How could a small helical protein grip a surface that mixed aromatic rings, polar amides and negative charge? Rings offered nonpolar packing, but amides and carboxylates needed polar partners to replace the water they would lose. That was the problem posed by this site on coproporphyrinogen III oxidase from Bacillota.

The target sequence was: MALKHEFSIVDKSYRGYEIFENMETILISDDIILYIKDSLEWINTIWNGNSINKGINYYGYSIIENKQIFKLIKIIEAWKCLFSLATEDFYLTGCFCIHDESYEKLFLKKNKLLIELESLIFLCKKAIKKDKNILHRGI

The starting minibinder, 82 residues long, was: SLRREIERAFAARLDFSSEHREKLDPFLQARRRARREGGAGDAEIARAYIEREEPRLSPEEKRLLEEFLPLASRLEALRARQ

Backbone model:
Amino acid sequence: MALKHEFSIVDKSYRGYEIFENMETILISDDIILYIKDSLEWINTIWNGNSINKGINYYGYSIIENKQIFKLIKIIEAWKCLFSLATEDFYLTGCFCIHDESYEKLFLKKNKLLIELESLIFLCKKAIKKDKNILHRGI
Amino acid sequence: SLRREIERAFAARLDFSSEHREKLDPFLQARRRARREGGAGDAEIARAYIEREEPRLSPEEKRLLEEFLPLASRLEALRARQ
């Protein structure tokens, strides 16, 4: 089963400790999130309902407040533009595994990756239009 | 629901402070890799990590991992019933 991050539209009053069925949600591959994670630190989010931190909470919950969503869109659009230059199939270098003394090789299909990034951008634009926030649920 | 409360508690426990994150990162990476590849469950990985690294873990780091174990076991049991 592929490892996914979940992004959902939530009301501004939502604090991250209630999970509702039927939340408008999209899924993004962990391979993509991991690779772009450093750039996500350029926005602030609220982790696990109580503390402001840089970037998303990789292993937990993050609220991306409405005012941060504009910058998130620009970051994801920049990545989409860059990945559009890739070959149809390609590899990214993942985490260094200390135990194996080697880097993970992450196999990606360009079209699938671009569709996932487009879905995140669409969700973000919808959240801005509705004056709502984004909930991220990590792995 | 009970499952979602356990998931929230689990996620909060994985959010180690920066002071502990570096030392516990090998555990977090092993967990991520096992979940990617369909390997060992979270409780098994945490237990193995504690056994291997126990002499180098502070009392607080041991406490954090020990609190994690029952949550991991409960989530694994809930997932197995899916």

All structures were predicted, and every verdict on binding came from scoring those computed interfaces, without measurement. In each trial a script made substitutions in the binder, and the result was compared with the reference, the best design up to then.

## Trial 1

Leu14→Met/Arg35→Tyr changed a first-helix residue that rested on target Tyr59 and a second-helix residue that lay against target Leu3. The pair was expected to hurt binding. No reliable pose emerged, so neither substitution could be singled out, and the starting design remained the reference.

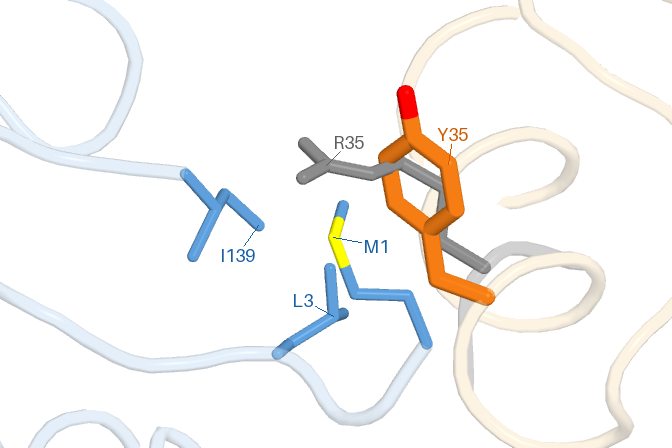
Arg35→Tyr near target Met1, Leu3 and Ile139, with the old side chain gray, the new one orange and target residues blue. The close-ups each come from a single predicted structure, whose polar contacts are dashed; the discussion ignores those that don't recur across predictions.

## Trial 2

Arg8→Gln/Ala11→Leu altered the first helix, where Arg8 packed against target Tyr17 and hydrogen-bonded to its backbone, and Ala11 touched target Tyr61. Little change was expected, and the reference stood. Gln8 still packed on Tyr17, bonding through its own backbone, while Leu11 also settled on that ring. Binder Arg33 gained a salt bridge to target Glu104. The new contacts seemingly balanced the old.

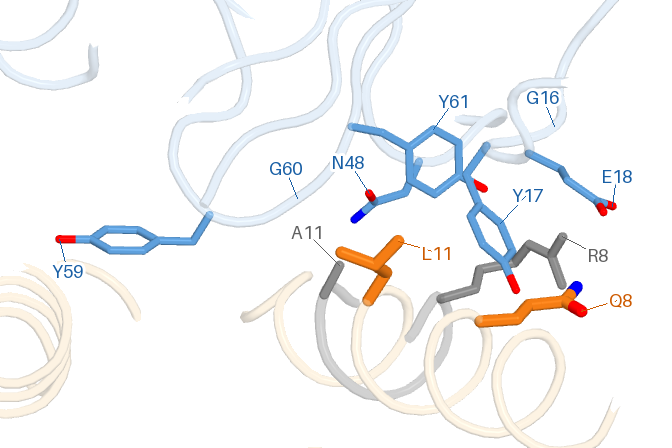
Arg8→Gln/Ala11→Leu beside target Tyr17, Tyr59 and Tyr61.

## Trial 3

Next came Ala11→Val/Asp15→Glu/Leu28→Lys/Arg35→Phe. The old residues met target Tyr61, Asn48, Tyr59 and Leu3, respectively, with Asp15 hydrogen-bonding from the loop between helices. This set was expected to hurt and was dropped. Its placement was uncertain; putting charged lysine where leucine had covered a ring was one possible cost.

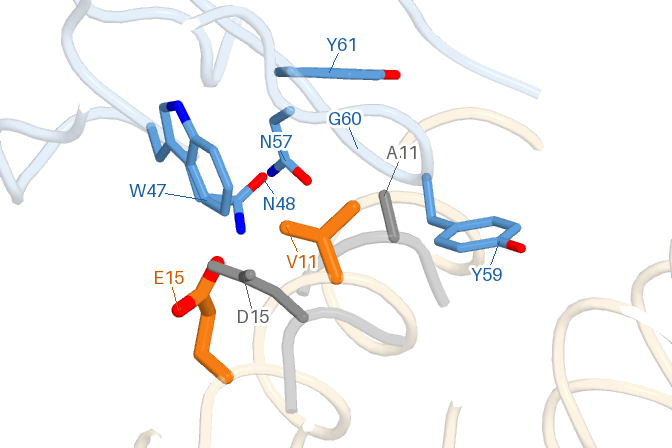
Asp15→Glu/Ala11→Val, laid onto the reference pose, near target Asn48, Tyr59 and Tyr61.

## Trial 4

Asp15→Gly/Arg21→Gln replaced the loop's hydrogen-bond partner for target Asn48 and a second-helix arginine that grazed target Trp47. Together they were expected to help, and both entered the reference. The pose shifted: Gly15 bonded to Asn48 through its backbone, while Gln21 bonded to target Asn57 and packed against target Tyr59. Losing a side chain may have let the loop approach closer, though glutamine's amide could also have contributed.

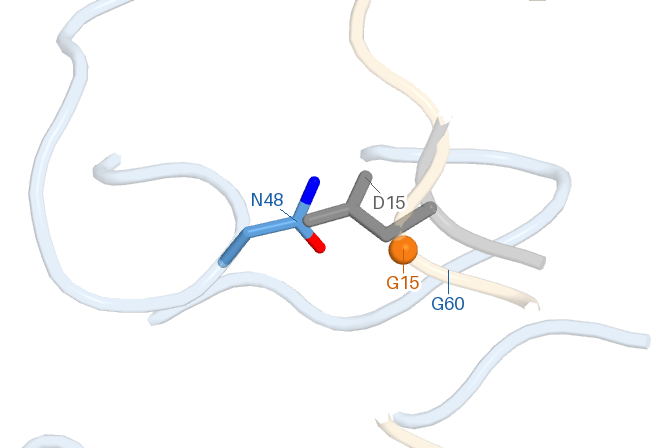
Asp15→Gly near target Asn48 and Gly60, with the old binder laid onto the new pose.

## Trial 5

Gln21→Asn/Gln29→Met changed two second-helix glutamines. Gln21 bonded to target Asn57 and leaned on target Tyr59, to which Gln29 hydrogen-bonded. The variant was expected to hurt badly and was discarded. No dependable pose was found. Asparagine may have been too short, and methionine could not supply an amide's hydrogen bonds.

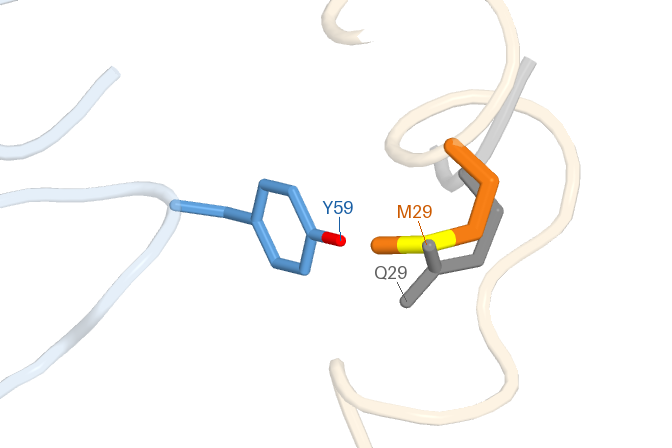
Gln29→Met, laid onto the reference pose, beside target Tyr59.

## Trial 6

In Gly15→Tyr/Ser18→Val/Arg32→His/Arg33→Tyr, the first two positions had bonded to target Asn48 and brushed target Trp47 and Asn53. Both arginines formed salt bridges with target Glu104, and Arg32 also reached target Asp30, Tyr58 and Ile139. These changes were expected to hurt severely, leaving the reference in place. The complex could not be modelled with confidence. Removing positive charge opposite acidic residues was a plausible cause, as was crowding the loop.

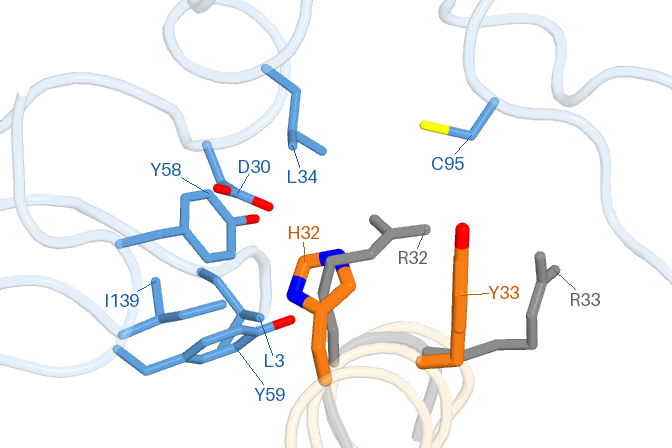
Arg32→His/Arg33→Tyr near target Asp30, Tyr58, Cys95 and Ile139.

## Trial 7

Gly15→Ile/Leu28→Tyr/Arg31→Lys/Arg33→His altered residues contacting, in order, target Asn48, Tyr59, the Ile139 backbone, and Cys97 and Glu104. The combination was expected to hurt greatly and was set aside. Without a trustworthy pose the cause stayed open, although bulk at position 15 and the loss of Arg33 echoed the previous trial.

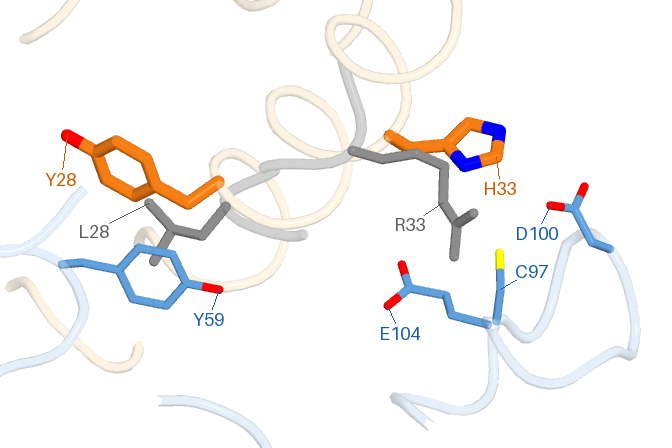
Arg33→His/Leu28→Tyr, laid onto the reference pose, near target Tyr59, Cys97 and Glu104.

## Trial 8

Ala12→Glu/Leu14→Ile/Ser18→Pro/Lys23→Ala involved residues with little hold on the target. Leu14 skimmed target Tyr59, Ser18 skimmed target Trp47 and Asn53, and the others had no lasting contact. The set was expected to help, so it became the reference. Pro18 now packed on Trp47, the other three changed little, and binder Arg32 lost its bridge to target Asp30. Proline suits both aromatic faces and helix starts, which might explain the gain, but it was not tested alone.

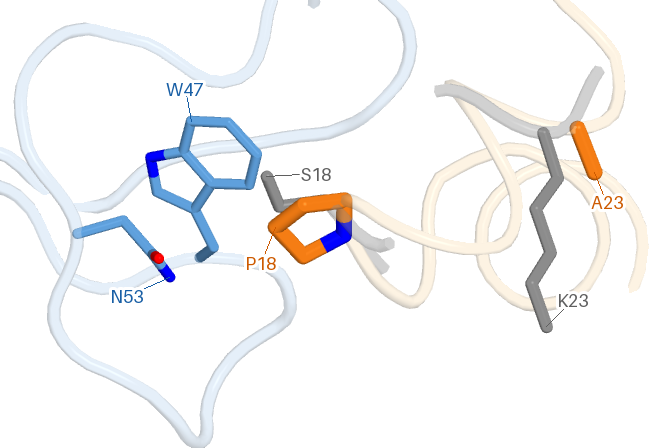
Ser18→Pro/Lys23→Ala with target Trp47 and Asn53.

## Trial 9

Glu12→Leu/Gly15→Ala changed a first-helix residue with no regular partner and the glycine bonded to target Asn48. This was expected to hurt, and the reference was kept. Neither new residue held a contact. Binder Arg31 lost its bond to target Ile139, although Arg33 found target Asp100. Even a methyl group may have disturbed the loop's approach.

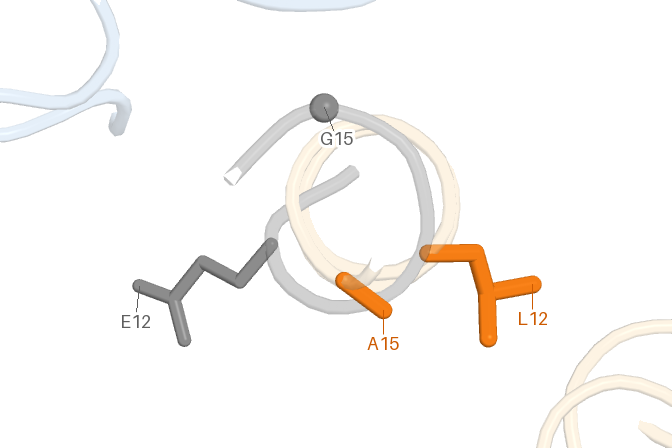
Gly15→Ala/Glu12→Leu, with the old binder laid onto the new pose and no target residue near enough to draw.

## Trial 10

Glu7→Tyr/Arg8→Gln/Ser17→Phe/Arg36→Met replaced two residues lying on target Tyr17, a loop serine without a steady partner, and the arginine paired with target Asp31. Expected to hurt considerably, the set went no further. Its pose was unresolved. Gln8 had been tolerated earlier, so suspicion fell more on the new rings or the missing charge at position 36.

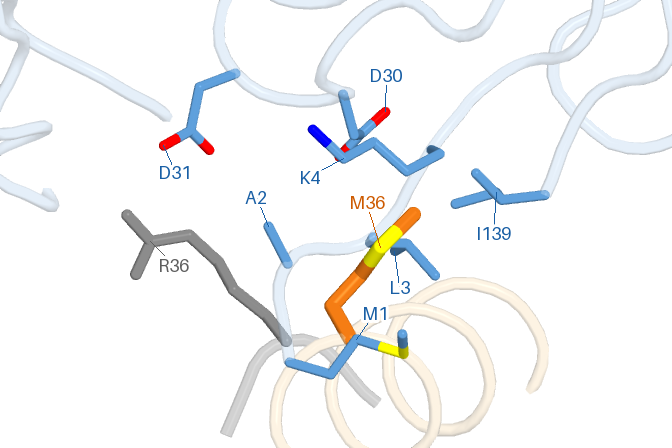
Arg36→Met, laid onto the reference pose, near target Leu3, Asp30 and Asp31.

## Trial 11

Arg8→Lys/Leu28→Pro/Arg32→Gln/Arg35→Pro altered contacts with target Tyr17 at position 8, Tyr59 at 28, Leu34, Tyr58, Glu104 and Ile139 at 32, and Leu3 and Ile139 at 35. It was expected to hurt heavily, and the reference held. No convincing complex formed. Proline lacks a backbone amide hydrogen, so two within the second helix probably disrupted it, while glutamine could not maintain a salt bridge.

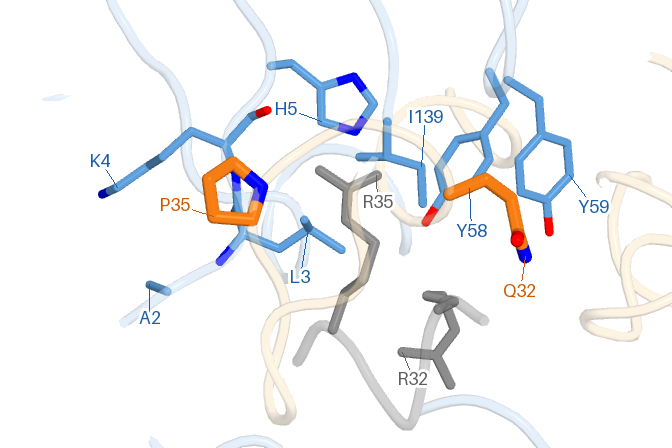
Arg32→Gln/Arg35→Pro, laid onto the reference pose, near target Leu3, Tyr58 and Ile139.

## Trial 12

Arg4→Trp/Gly15→His changed a first-helix arginine resting on target Glu18 and the loop residue bonded to target Asn48. The pair was expected to hurt and was not kept. Trp4 still lay against Glu18, and His15 packed on target Asn48, Gly60 and Tyr61 but lacked the backbone bond. Added packing apparently failed to replace what glycine offered, though tryptophan may have shared the blame.

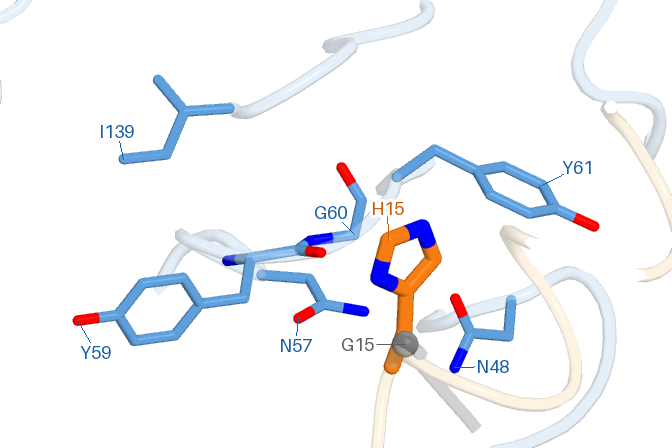
Gly15→His among target Asn48, Gly60 and Tyr61.

## Trial 13

Phe16→Pro/His20→Arg replaced a loop residue that grazed target Asn48 and a second-helix residue with no stable contact. These were expected to help greatly, and both were carried forward. Pro16 only brushed target Trp47, Asn48 and Asn57, and Arg20 found no partner. Farther away, binder Arg8 gained hydrogen bonds to target Tyr61 and the Arg15 backbone, and packed on Tyr61, while Arg32 left target Leu34. The benefit looked indirect, perhaps from a stiffer loop positioning the first helix.

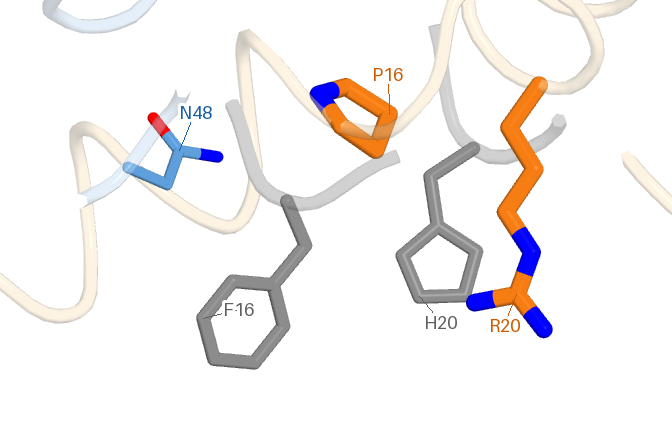
Phe16→Pro/His20→Arg with target Asn48.

## Trial 14

In Ile14→Pro/Gln29→Leu/Arg33→Ser/Arg36→Ser, the first two positions had touched target Tyr59, Gln29 only lightly. Arg33 engaged target Phe96, Cys97 and Glu104, and Arg36 paired with target Asp31. The substitutions were expected to hurt sharply and were rejected. The binder could not be placed reliably. Short, neutral serines could hardly replace the salt bridges, and proline may have distorted the first helix's end.

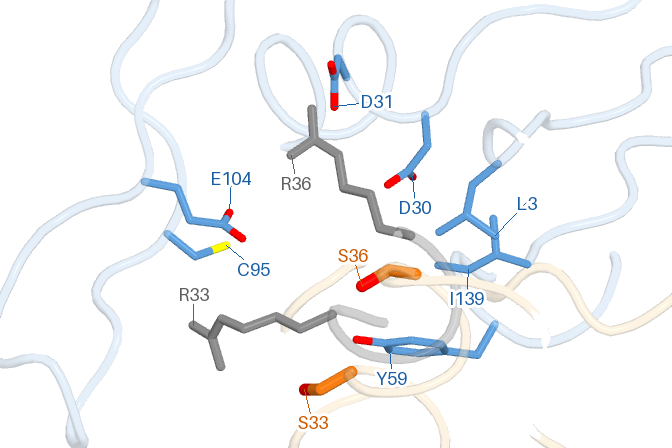
Arg33→Ser/Arg36→Ser, laid onto the reference pose, near target Asp31, Cys95 and Glu104.

## Trial 15

Glu7→Leu/Arg36→Lys changed the residues that packed on target Tyr17 and bridged to target Asp31. The pair was expected to hurt markedly, so the reference stayed. Yet Leu7 packed on target Tyr17 and Glu18, and Lys36 bridged to both Asp31 and target Glu104. Binder Arg8, however, lost its Tyr17 packing and its bonds to target Arg15 and Tyr61. A disturbed first helix may have outweighed the added charge pairing.

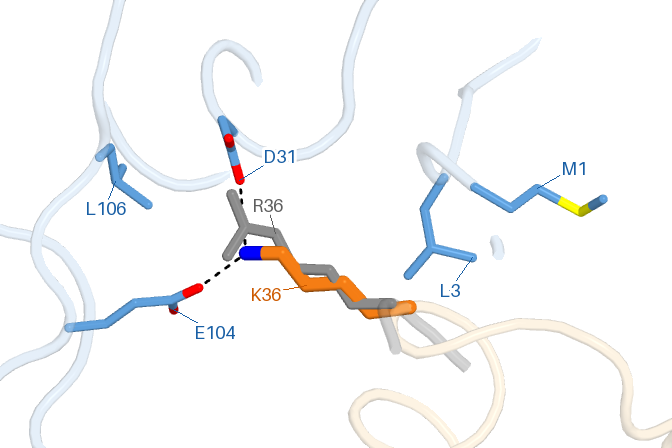
Arg36→Lys near target Leu3, Asp31 and Glu104.

## Trial 16

Arg4→Phe/Arg36→Gln removed the positive charges beside target Glu18 and Asp31. They were expected neither to help nor to hurt appreciably, and the reference was unchanged. Phe4 packed on Glu18, while Gln36 touched target Leu3 and bonded backbone to backbone with target Met1. Binder Arg32 regained target Asp30, perhaps offsetting the lost bridge. Arg8 again lost its bonds to target Arg15 and Tyr61, so that loss alone seemed insufficient to explain the previous trial.

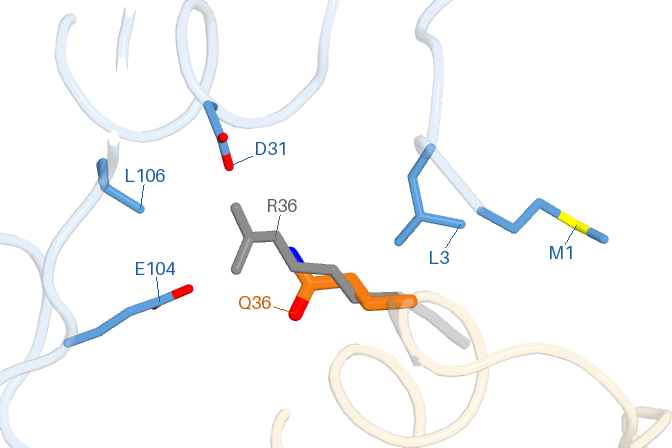
Arg36→Gln near target Met1, Leu3 and Asp31.

## Trial 17

Arg4→Glu/Ser17→Ala changed the residue against target Glu18 and a loop serine that just reached target Trp47. This variant was expected to hurt substantially and was left behind. Glu4 placed its negative charge near Glu18, and Ala17 had no steady contact. Binder Arg8 lost contacts with target Arg15 and Tyr61, and Glu12 stopped packing on target Asn48. Repulsion plausibly unsettled the helix, since neutral phenylalanine had been tolerated.

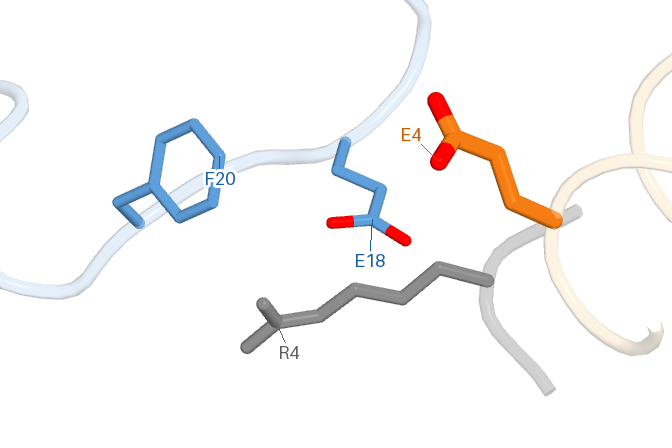
Arg4→Glu beside target Glu18 and Phe20.

## Trial 18

Arg4→Glu/Arg33→Leu again changed the neighbor of target Glu18, along with the arginine that bonded to the target's Phe96 backbone, packed on Cys97 and bridged to Glu104. A large loss was predicted: the pair was expected to hurt and was not adopted. Glu4 again faced like charge, and Leu33 kept only the Cys97 packing. Binder Arg36 picked up Glu104, but Arg8 let go of target Arg15 and Tyr61. Either repulsion or the lost polar contacts could have been responsible.

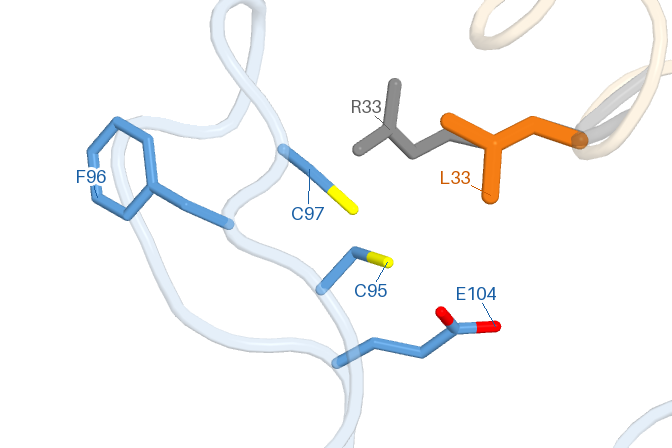
Arg33→Leu beside target Phe96, Cys97 and Glu104.

## Trial 19

Glu12→Ala/Gly15→Asp restored two starting residues. By now Glu12 packed on target Asn48 and Tyr61 and bonded to the latter, while Gly15's backbone bonded to Asn48 and target Asn57. The reversal was expected to hurt a great deal and was discarded. Ala12 merely grazed target Tyr17 and Asp15 grazed Asn48, while binder Arg8 lost its bonds to target Arg15 and Tyr61. The loop and first helix probably depended on each other for their fit.

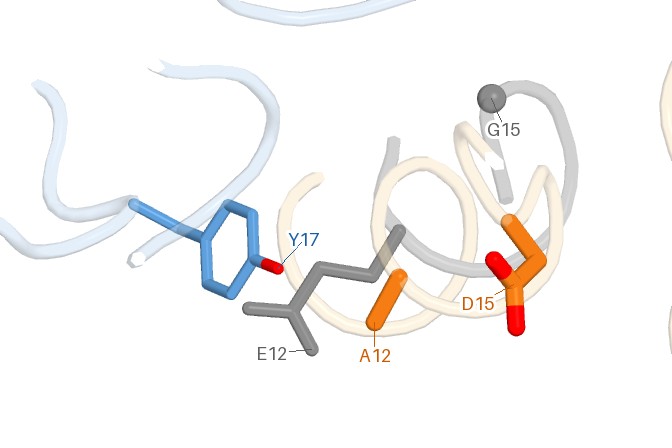
Gly15→Asp/Glu12→Ala near target Tyr17, with the old binder laid onto the new pose.

## What the predictions favored

The best design came from trial 13 and carried Ala12→Glu/Leu14→Ile/Asp15→Gly/Phe16→Pro/Ser18→Pro/His20→Arg/Arg21→Gln/Lys23→Ala. Its interface was confidently modelled, and it was expected to bind far better than the start.

Its sequence was: SLRREIERAFAERIGPSPERQEALDPFLQARRRARREGGAGDAEIARAYIEREEPRLSPEEKRLLEEFLPLASRLEALRARQ

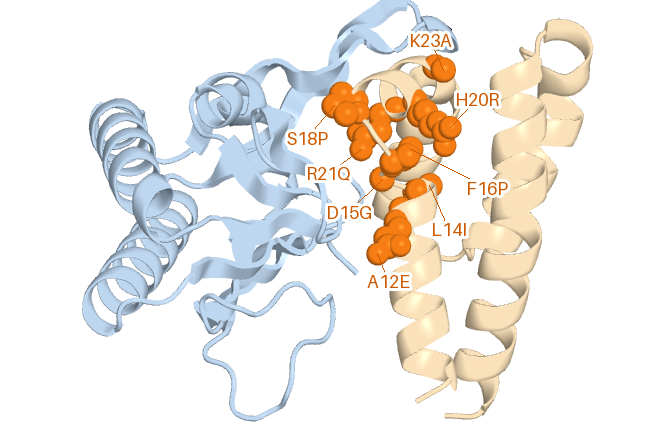
The final complex, with the target pale blue, the binder pale orange and side chains that differ from the start as orange spheres.

Along the first helix, the predictions favored binder Glu7, Arg8, Ala11 and Glu12 covering target Tyr17 and Tyr61, with Arg8 and Glu12 adding hydrogen bonds. Position 4 accepted arginine or phenylalanine beside target Glu18.

Around the loop, they favored glycine at 15, its backbone bonding to target Asn48 and Asn57, followed by prolines at 16 and 18, the latter against target Trp47. Gln21 offered an amide to Asn57, and the aliphatic Ile14 and Leu28 covered target Tyr59.

The second helix's arginines suited the acidic patch. Arg32 and Arg33 paired with target Glu104 while packing on target Tyr58 and Cys97, respectively, and Arg31 and Arg35 met target Ile139 and Leu3. Arg36 paired with target Asp31, although glutamine was tolerated there.

Because substitutions always came in groups, individual preferences remained inferences. On that basis, the predictions argued against an acid at position 4, any side chain at 15, prolines within the second helix, and giving up the arginines at 32 and 33.